# Side-chain changes at the interface of a minibinder with Syd

The target was the SecY interacting protein Syd from Nocardiaceae, possibly a single domain of it, with the sequence: MEEFVGAIARLRSAGWSFEPGPGHVRVPATLESAPAGQTAWASSFSRLSGPDDTTWFLSLGDYAEPSDDAFAWNEFETMSREAASGPEDEAAITEFWRRHRPILLSVRGPYSYLAIRDDGVIVHGAEPEFEDATEVAPDLATLLRTIADPPTPGIGLVETLLFGRE

The starting design was a 69-residue minibinder: RRFFDGYGDPKAELFERLFDRLFDLYERRRGRRVDSDDIDKILRDLKKIFNRIGLDADEYIEEVLRRYR

This is the structural model for those sequences.
């Protein structure tokens, strides 16, 4: 995918670390019903992490089975659930994350994420109400093309998330 | 800050900042006082964050546990 290469190249030029994906991949159960392209993207690297390791895209390995010490692909869902105010909040959290799969996590500033919604739209959310999400791109390909060649470099929510400083 | 003197120890300052964010998350989301179970969850999350960025959180975790236990 041309947009994968372009986005990774821009991230690397900004100091992100990159390790290529394995040549032979097995799709983890977490991604079995994922929108088209999410698995392809996550398989193109085994590591794609910001210069200080506080912002990173999730690889296939991250979705599979995290170690006991790993910051899990669904850690913000876990945080929301553990902090929920009651059964109605828990149900809303469950329904939100049923429809949204994270693709990027950040703990550099406010704890925040990018996720693919089940219709392919890319959303952004942040603490404390992780589930109050905002749409940032119509699909993954558009997000990645914009990362590769932004209309206004350094300006906007996604640019700040990926390339900003705390 | 509430746990450490704050003398130019950037790891302690980072730990306290991240602790405060998680503490605020639990307090604001739940609408009730943060309890010891919440503190344990916060510390578990902080250890994971520190592990992610290549830093050891153990001494800071032990200090918080001393104050909340």
């Amino acid at each position: 995918m041309e947009e994968f290469v372009g986005a990774i190249a821009r991230l690397r030029s900004a100091g992100w670390s990159f390790e290529p994906g394995p040549g032979h991949v097995r799709v983890p159960a977490t991604l079995e019903s994922a929108p088209a392209g999410q698995t392809a993207w996550a398989s193109s690297f085994s590591r794609l992490s910001g210069p200080d390791d506080t912002t990173w895209f999730l690889s296939l390995g991250d979705y599979a089975e995290p170690s006991d010490d790993a910051f899990a692909w669904n850690e913000f869902e876990t945080m929301s659930r553990e902090a929920a105010s009651g059964p109605e909040d828990e149900a809303a959290i469950t329904e939100f994350w049923r429809r949204h799969r994270p693709i990027l996590l950040s703990v550099r500033g406010p704890y925040s994420y990018l996720a693919i919604r089940d219709d392919g739209v890319i959303v952004h959310g942040a603490e404390p109400e992780f589930e109050d999400a905002t749409e940032v791109a119509p699909d993954l390909a558009t997000l990645l093309r914009t990362i590769a060649d932004p209309p206004t470099p350094g300006i906007g929510l996604v640019e700040t998330l990926l390339f900003g400083r705390e | 800050r509430r746990f450490f003197d704050g003398y130019g120890d950037p790891k302690a300052e980072l730990f306290e900042r991240l602790f405060d964010r998680l503490f605020d998350l639990y307090e604001r989301r739940r609408g009730r006082r943060v309890d010891s179970d919440d503190i344990d969850k916060i510390l578990r999350d902080l250890k994971k964050i520190f592990n992610r960025i290549g830093l050891d959180a153990d001494e800071y975790i032990e200090e918080v546990l001393r104050r909340y236990r």

The site on the target was rich in acidic residues. A helical stretch presented E75, M79, E82, A83 and D89, one loop ran from E127 to E131, and other loops supplied T54, F71, V107 and Y111. The binder met this surface with its first and second helices.

All structures and binding outcomes described here were computed predictions, and none was measured in an assay. Each candidate carried one change and was compared with the incumbent, the best design up to that point.

## 1. N51Y

The predicted grip of the N51Y candidate on the target neither tightened nor loosened. In the binder's second helix, N51 had only grazed target D69, whereas tyrosine lay against both D69 and A70. The added contact brought no evident benefit, and the starting design remained the incumbent.

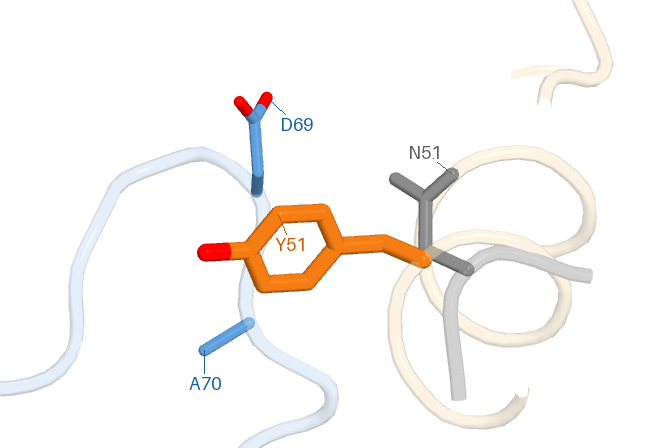
N51Y, with the old side chain in gray, the new one in orange and target D69 and A70 in blue. Throughout, dashed lines are the polar contacts of just the one model drawn; the text follows the consensus of the predictions, so the two can differ.

## 2. I49L

For I49L, predicted affinity fell relative to the incumbent. Binder I49, in the second helix, nestled among target F71, V107 and Y111. Leucine kept the first two but lost Y111, and a salt bridge from binder R21 to target E166 also disappeared. The patch probably suited the branching of isoleucine, which was retained.

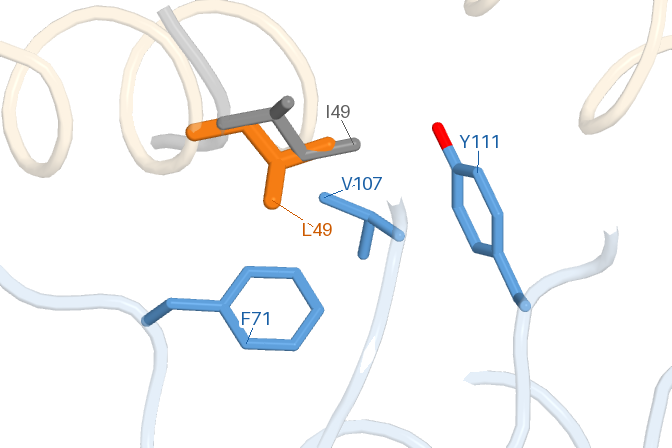
I49L beside target F71, V107 and Y111.

## 3. R52K

With R52K, predicted binding was down. From the second helix, binder R52 hydrogen-bonded to target S49 and the backbone of D53 and leaned on W56, despite the nearby positive charge of target R47. Lysine kept only the W56 contact, suggesting that arginine's branched, hydrogen-bonding head mattered beyond its charge. Arginine stayed.

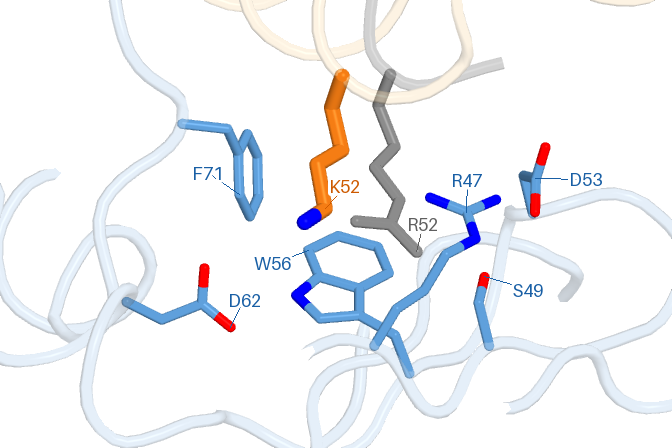
R52K among target R47, S49, D53 and W56.

## 4. R28Y

Modelled binding strength for R28Y seemed higher than for the incumbent. In the first helix, binder R28 had rested on target P128, and tyrosine covered both P128 and E129. A flat ring plausibly fitted this loop better, although other contacts shifted too. Binder K41 and N51 gained hydrogen bonds to the target backbone at E82 and D69, respectively, while binder R29 lost its contacts with target E129. R28Y was carried forward.

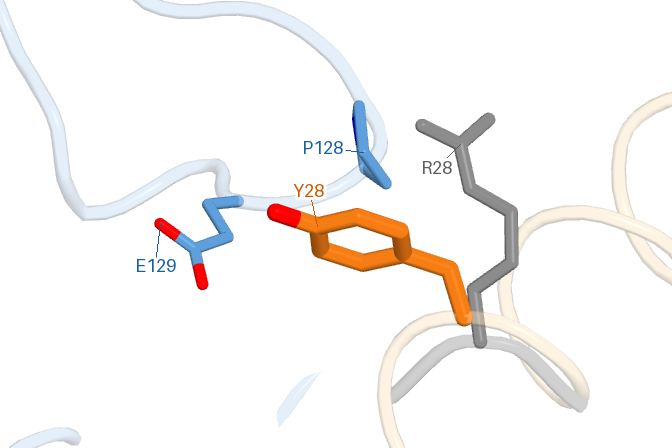
R28Y with target P128 and E129.

## 5. R29K

The next change, R29K, gave a far looser predicted binder than the incumbent. Reaching from the first helix, binder R29 formed salt bridges with target D89 and E131, hydrogen-bonded to the backbone of P128, and touched S80 and A83. Lysine held only A83 and a new salt bridge with target E129. A single amino group apparently could not sustain that network, and the change was dropped.

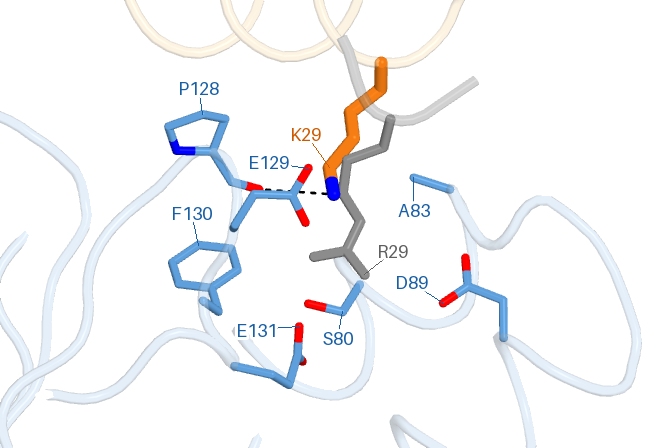
R29K amid target S80, A83, D89, P128, E129 and E131.

## 6. I53K

Given I53K, the candidate was expected to fall far short of the incumbent in binding. Binder I53, in the second helix, sat against target T54. Lysine traded this contact for a hydrogen bond to the backbone of target D52, which probably did not repay the loss of nonpolar packing or the cost of placing a charge there. Isoleucine was kept.

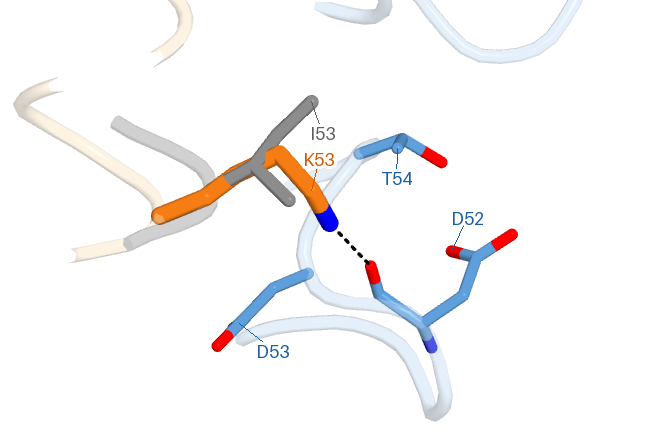
I53K near target D52, D53 and T54.

## 7. D45T

The predicted grip of the D45T candidate tightened greatly. In the second helix, binder D45 had touched target M79 while holding a negative charge close to target E75 and E82. Neutral threonine preserved the M79 contact, so relief of charge repulsion was the likeliest explanation. Among the shifts elsewhere, binder R21 came against target E127, and binder Y26 lost its hydrogen bond to target E82. D45T joined R28Y in the incumbent.

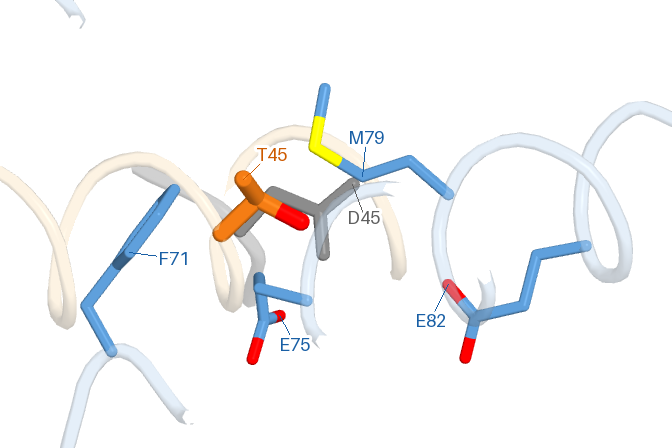
D45T facing target F71, E75, M79 and E82.

## 8. L25F

For L25F, computed affinity stayed level. Binder L25, in the first helix, contacted target P128 and F130, and phenylalanine extended this to M79 and A83. However, binder R21, T45 and I53 lost their packing against target E127, M79 and T54, respectively. Gains and losses may have cancelled, and leucine remained.

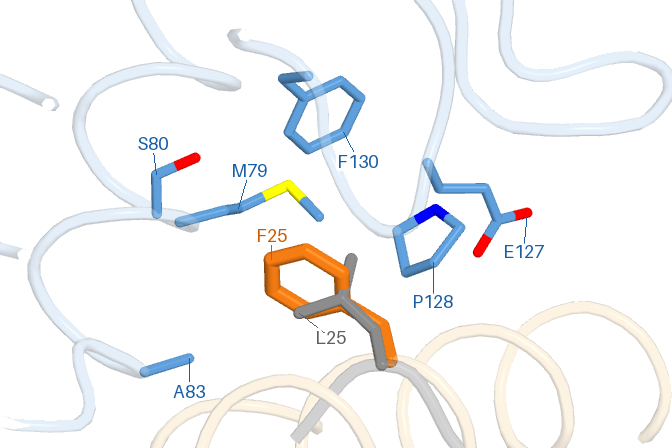
L25F with target M79, A83, P128 and F130.

## 9. R29G

With R29G, predicted binding was sharply down. Glycine merely brushed target A83, A84 and S85, giving up arginine's salt bridges to target D89 and E131 and its hydrogen bonds to S80 and the P128 backbone. Glycine can also destabilize a helix, but the similar result with lysine pointed to the lost network as a shared cause. The change was discarded.

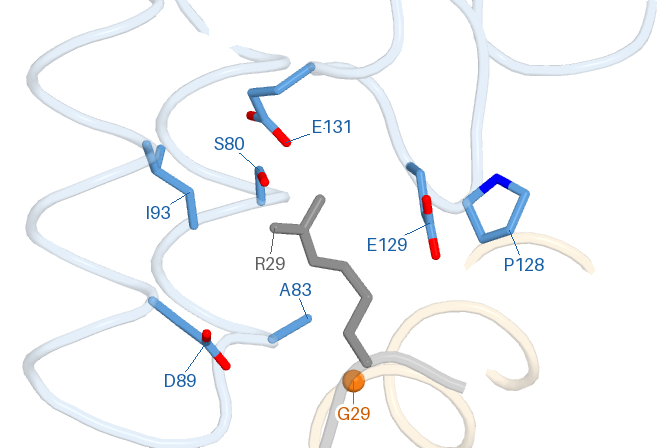
R29G amid target S80, A83, D89, P128 and E131.

## 10. R30L

Modelled binding strength for R30L seemed level with the incumbent. Binder R30, in the first helix, hydrogen-bonded to the target backbone at E82 and A84 and lay against A83. Leucine kept only the A83 contact, while binder Y26 regained its hydrogen bond to target E82. The arginine's bonds appeared dispensable, though the change was not adopted.

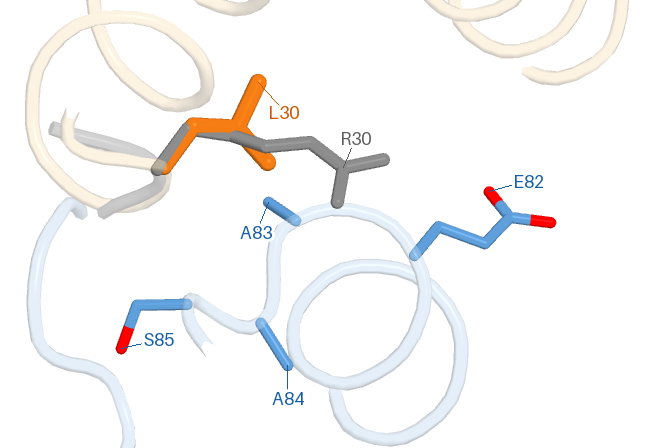
R30L beside target E82, A83, A84 and S85.

## 11. R17E

The R17E candidate was predicted to be about as tight a binder as the incumbent. By this stage binder R17, in the first helix, had no stable target contact, and glutamate only skimmed target G109. Reversing the charge probably mattered little at such a peripheral position. The incumbent stood.

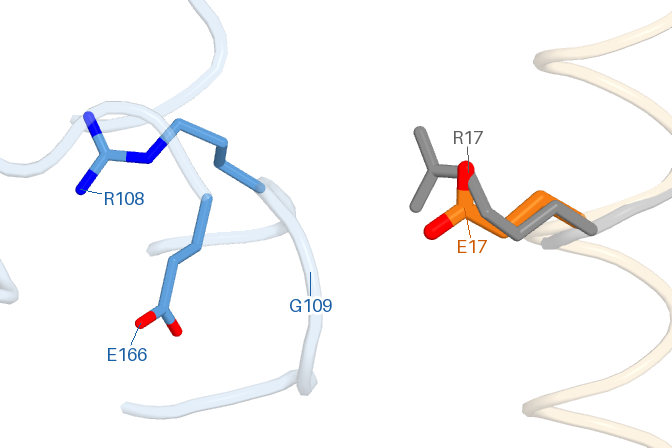
R17E near target R108, G109 and E166.

## 12. L18H

Given L18H, the candidate was expected to surpass the incumbent in binding. Binder L18, in the first helix, had rested against target Y111 and hydrogen-bonded to it through the binder's backbone. Histidine kept the packing and made the hydrogen bond with its side chain. A polar ring able to do both may have suited the tyrosine better, even though binder R21 and I53 lost contact with target G109 and D53, respectively. L18H was carried forward.

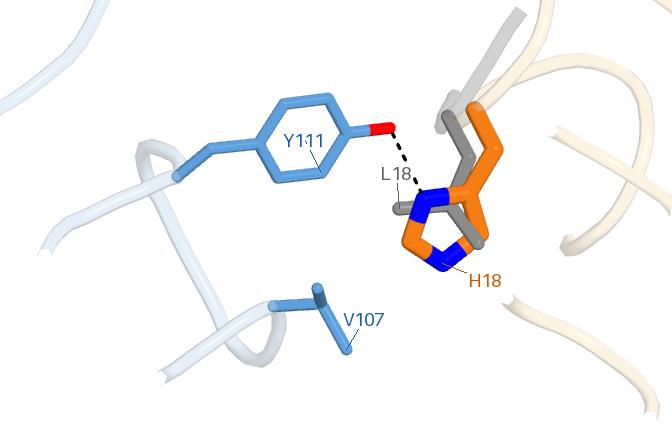
L18H with target V107 and Y111.

## 13. R44L

The predicted grip of the R44L candidate was essentially unchanged. Binder R44, in the second helix, formed a salt bridge with target E82, whereas leucine found no lasting partner. Binder K41 took up a bridge to the same glutamate, perhaps compensating. The change was set aside.

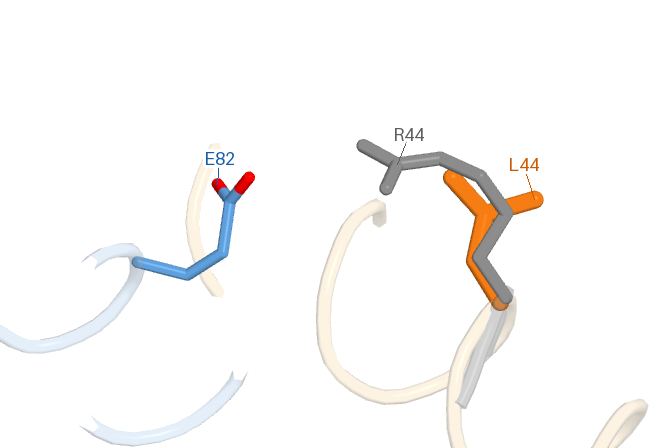
R44L opposite target E82.

## 14. I53M

For I53M, predicted affinity held level with the incumbent. Methionine lay against target T54 just as isoleucine had. The contrast with lysine suggested that a long, flexible side chain was acceptable if it was nonpolar and preserved this contact. Isoleucine stayed.

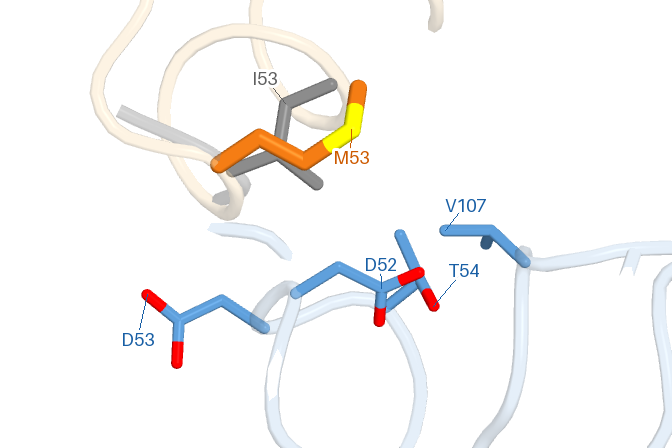
I53M near target D52, D53, T54 and V107.

## 15. R30L

When R30L was tried on the incumbent carrying L18H, predicted binding was flat. Leucine again retained target A83 and forfeited the hydrogen bonds to the backbone of E82 and A84. This time binder Y26 gained no bond, and binder K41 lost its bond to the target E82 backbone, strengthening the inference that these backbone bonds contributed little. R30 remained.

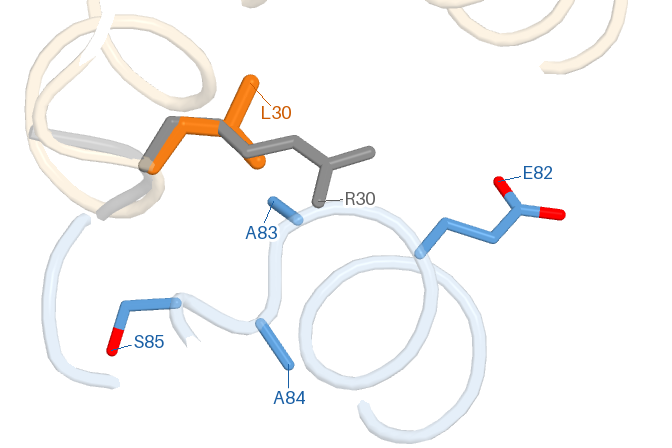
R30L alongside target E82, A83, A84 and S85.

## 16. R30K

Computed binding strength for R30K seemed on a par with the incumbent. Lysine preserved the contact with target A83 and the hydrogen bond to the E82 backbone, but not that to A84. Binder K41 and R44 also lost polar links to target E82. All side chains tried here touched A83, which may have been sufficient. The incumbent was unchanged.

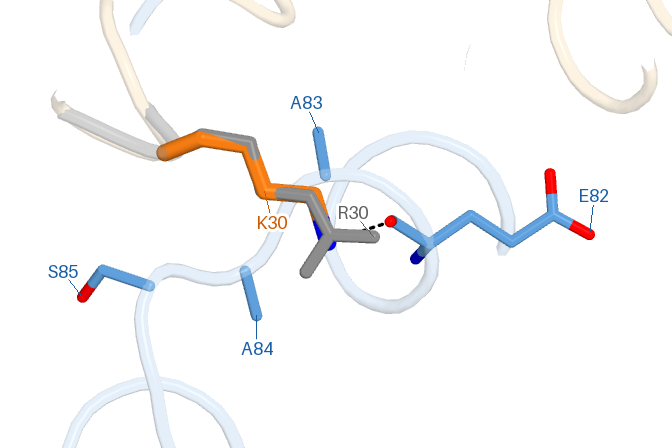
R30K beside target E82, A83, A84 and S85.

## 17. K48A

K48A yielded a predicted binder about as tight as the incumbent. In the second helix, binder K48 stretched along target D69, A70 and F71 and formed a salt bridge with E75, while alanine touched only F71. The contacts did not explain why this loss was tolerated. Lysine was retained.

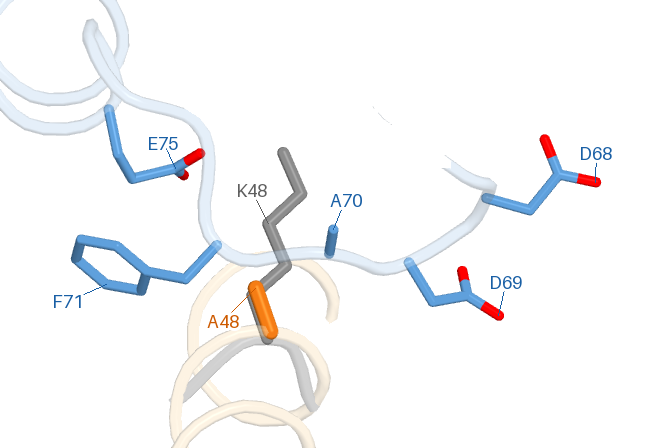
K48A with target D69, A70, F71 and E75.

## 18. R21I

Given R21I, the candidate was expected to roughly equal the incumbent in binding. Binder R21, in the first helix, leaned on target Y111 and formed a salt bridge with E127. Isoleucine kept only Y111, suggesting that the bridge added little, as is common when water competes for charged groups. The change was not kept.

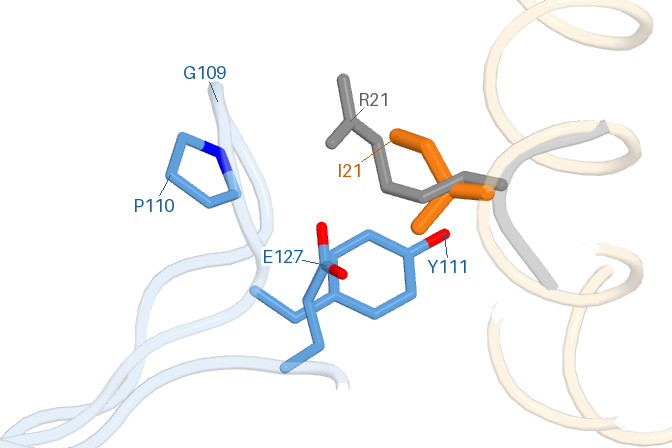
R21I near target G109, P110, Y111 and E127.

## 19. I53F

The predicted grip of the I53F candidate neither tightened nor loosened. Phenylalanine maintained the contact with target T54 and also reached V107, but binder I49 lost its own contact with that valine. The ring may simply have redistributed the packing, and isoleucine remained.

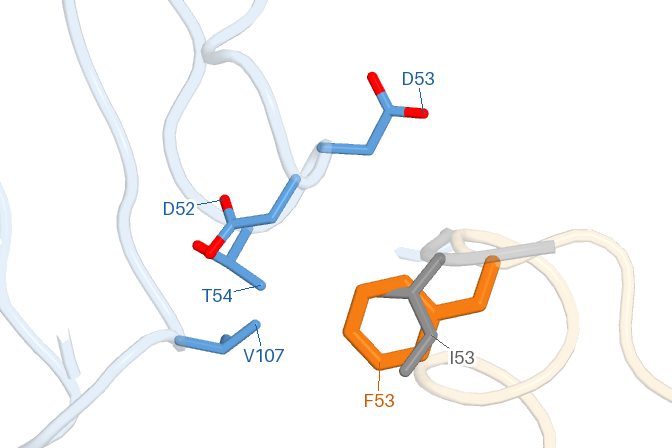
I53F among target D52, D53, T54 and V107.

## The final design and what the predictions favored

The best design combined L18H, R28Y and D45T and was predicted to bind far better than the starting design. Its sequence was: RRFFDGYGDPKAELFERHFDRLFDLYEYRRGRRVDSDDIDKILRTLKKIFNRIGLDADEYIEEVLRRYR

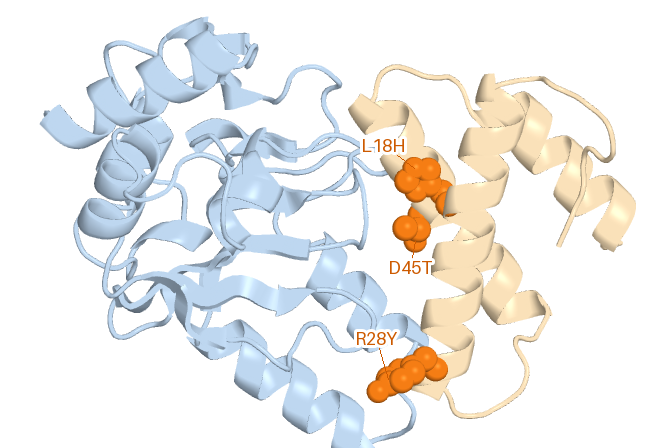
The final complex, with the target in pale blue, the binder in pale orange and the side chains that differ from the start as orange spheres.

The predictions favored arginine at two binder positions. R29 linked target S80, D89, P128 and E131, and R52 engaged target S49, D53 and W56. Lysine was a poor substitute at either, as was glycine at 29. At binder position 45, neutral threonine against target M79 was strongly preferred to aspartate, which argued for keeping negative charge away from target E75 and E82.

For packing, the predictions favored isoleucine over leucine at binder position 49, against target F71, V107 and Y111. Binder position 53 accepted isoleucine, methionine or phenylalanine against target T54, but not lysine. Polar rings improved predicted binding at two places, with binder H18 at target Y111 and binder Y28 at target P128.

Binder positions 17, 21, 25, 30, 44, 48 and 51 tolerated the single changes tried, so extra contacts alone were an unreliable guide. Overall, the predictions favored a binder that kept both arginine networks, preserved the nonpolar fit at 49 and 53, offered polar rings at 18 and 28, and avoided an acidic side chain at 45.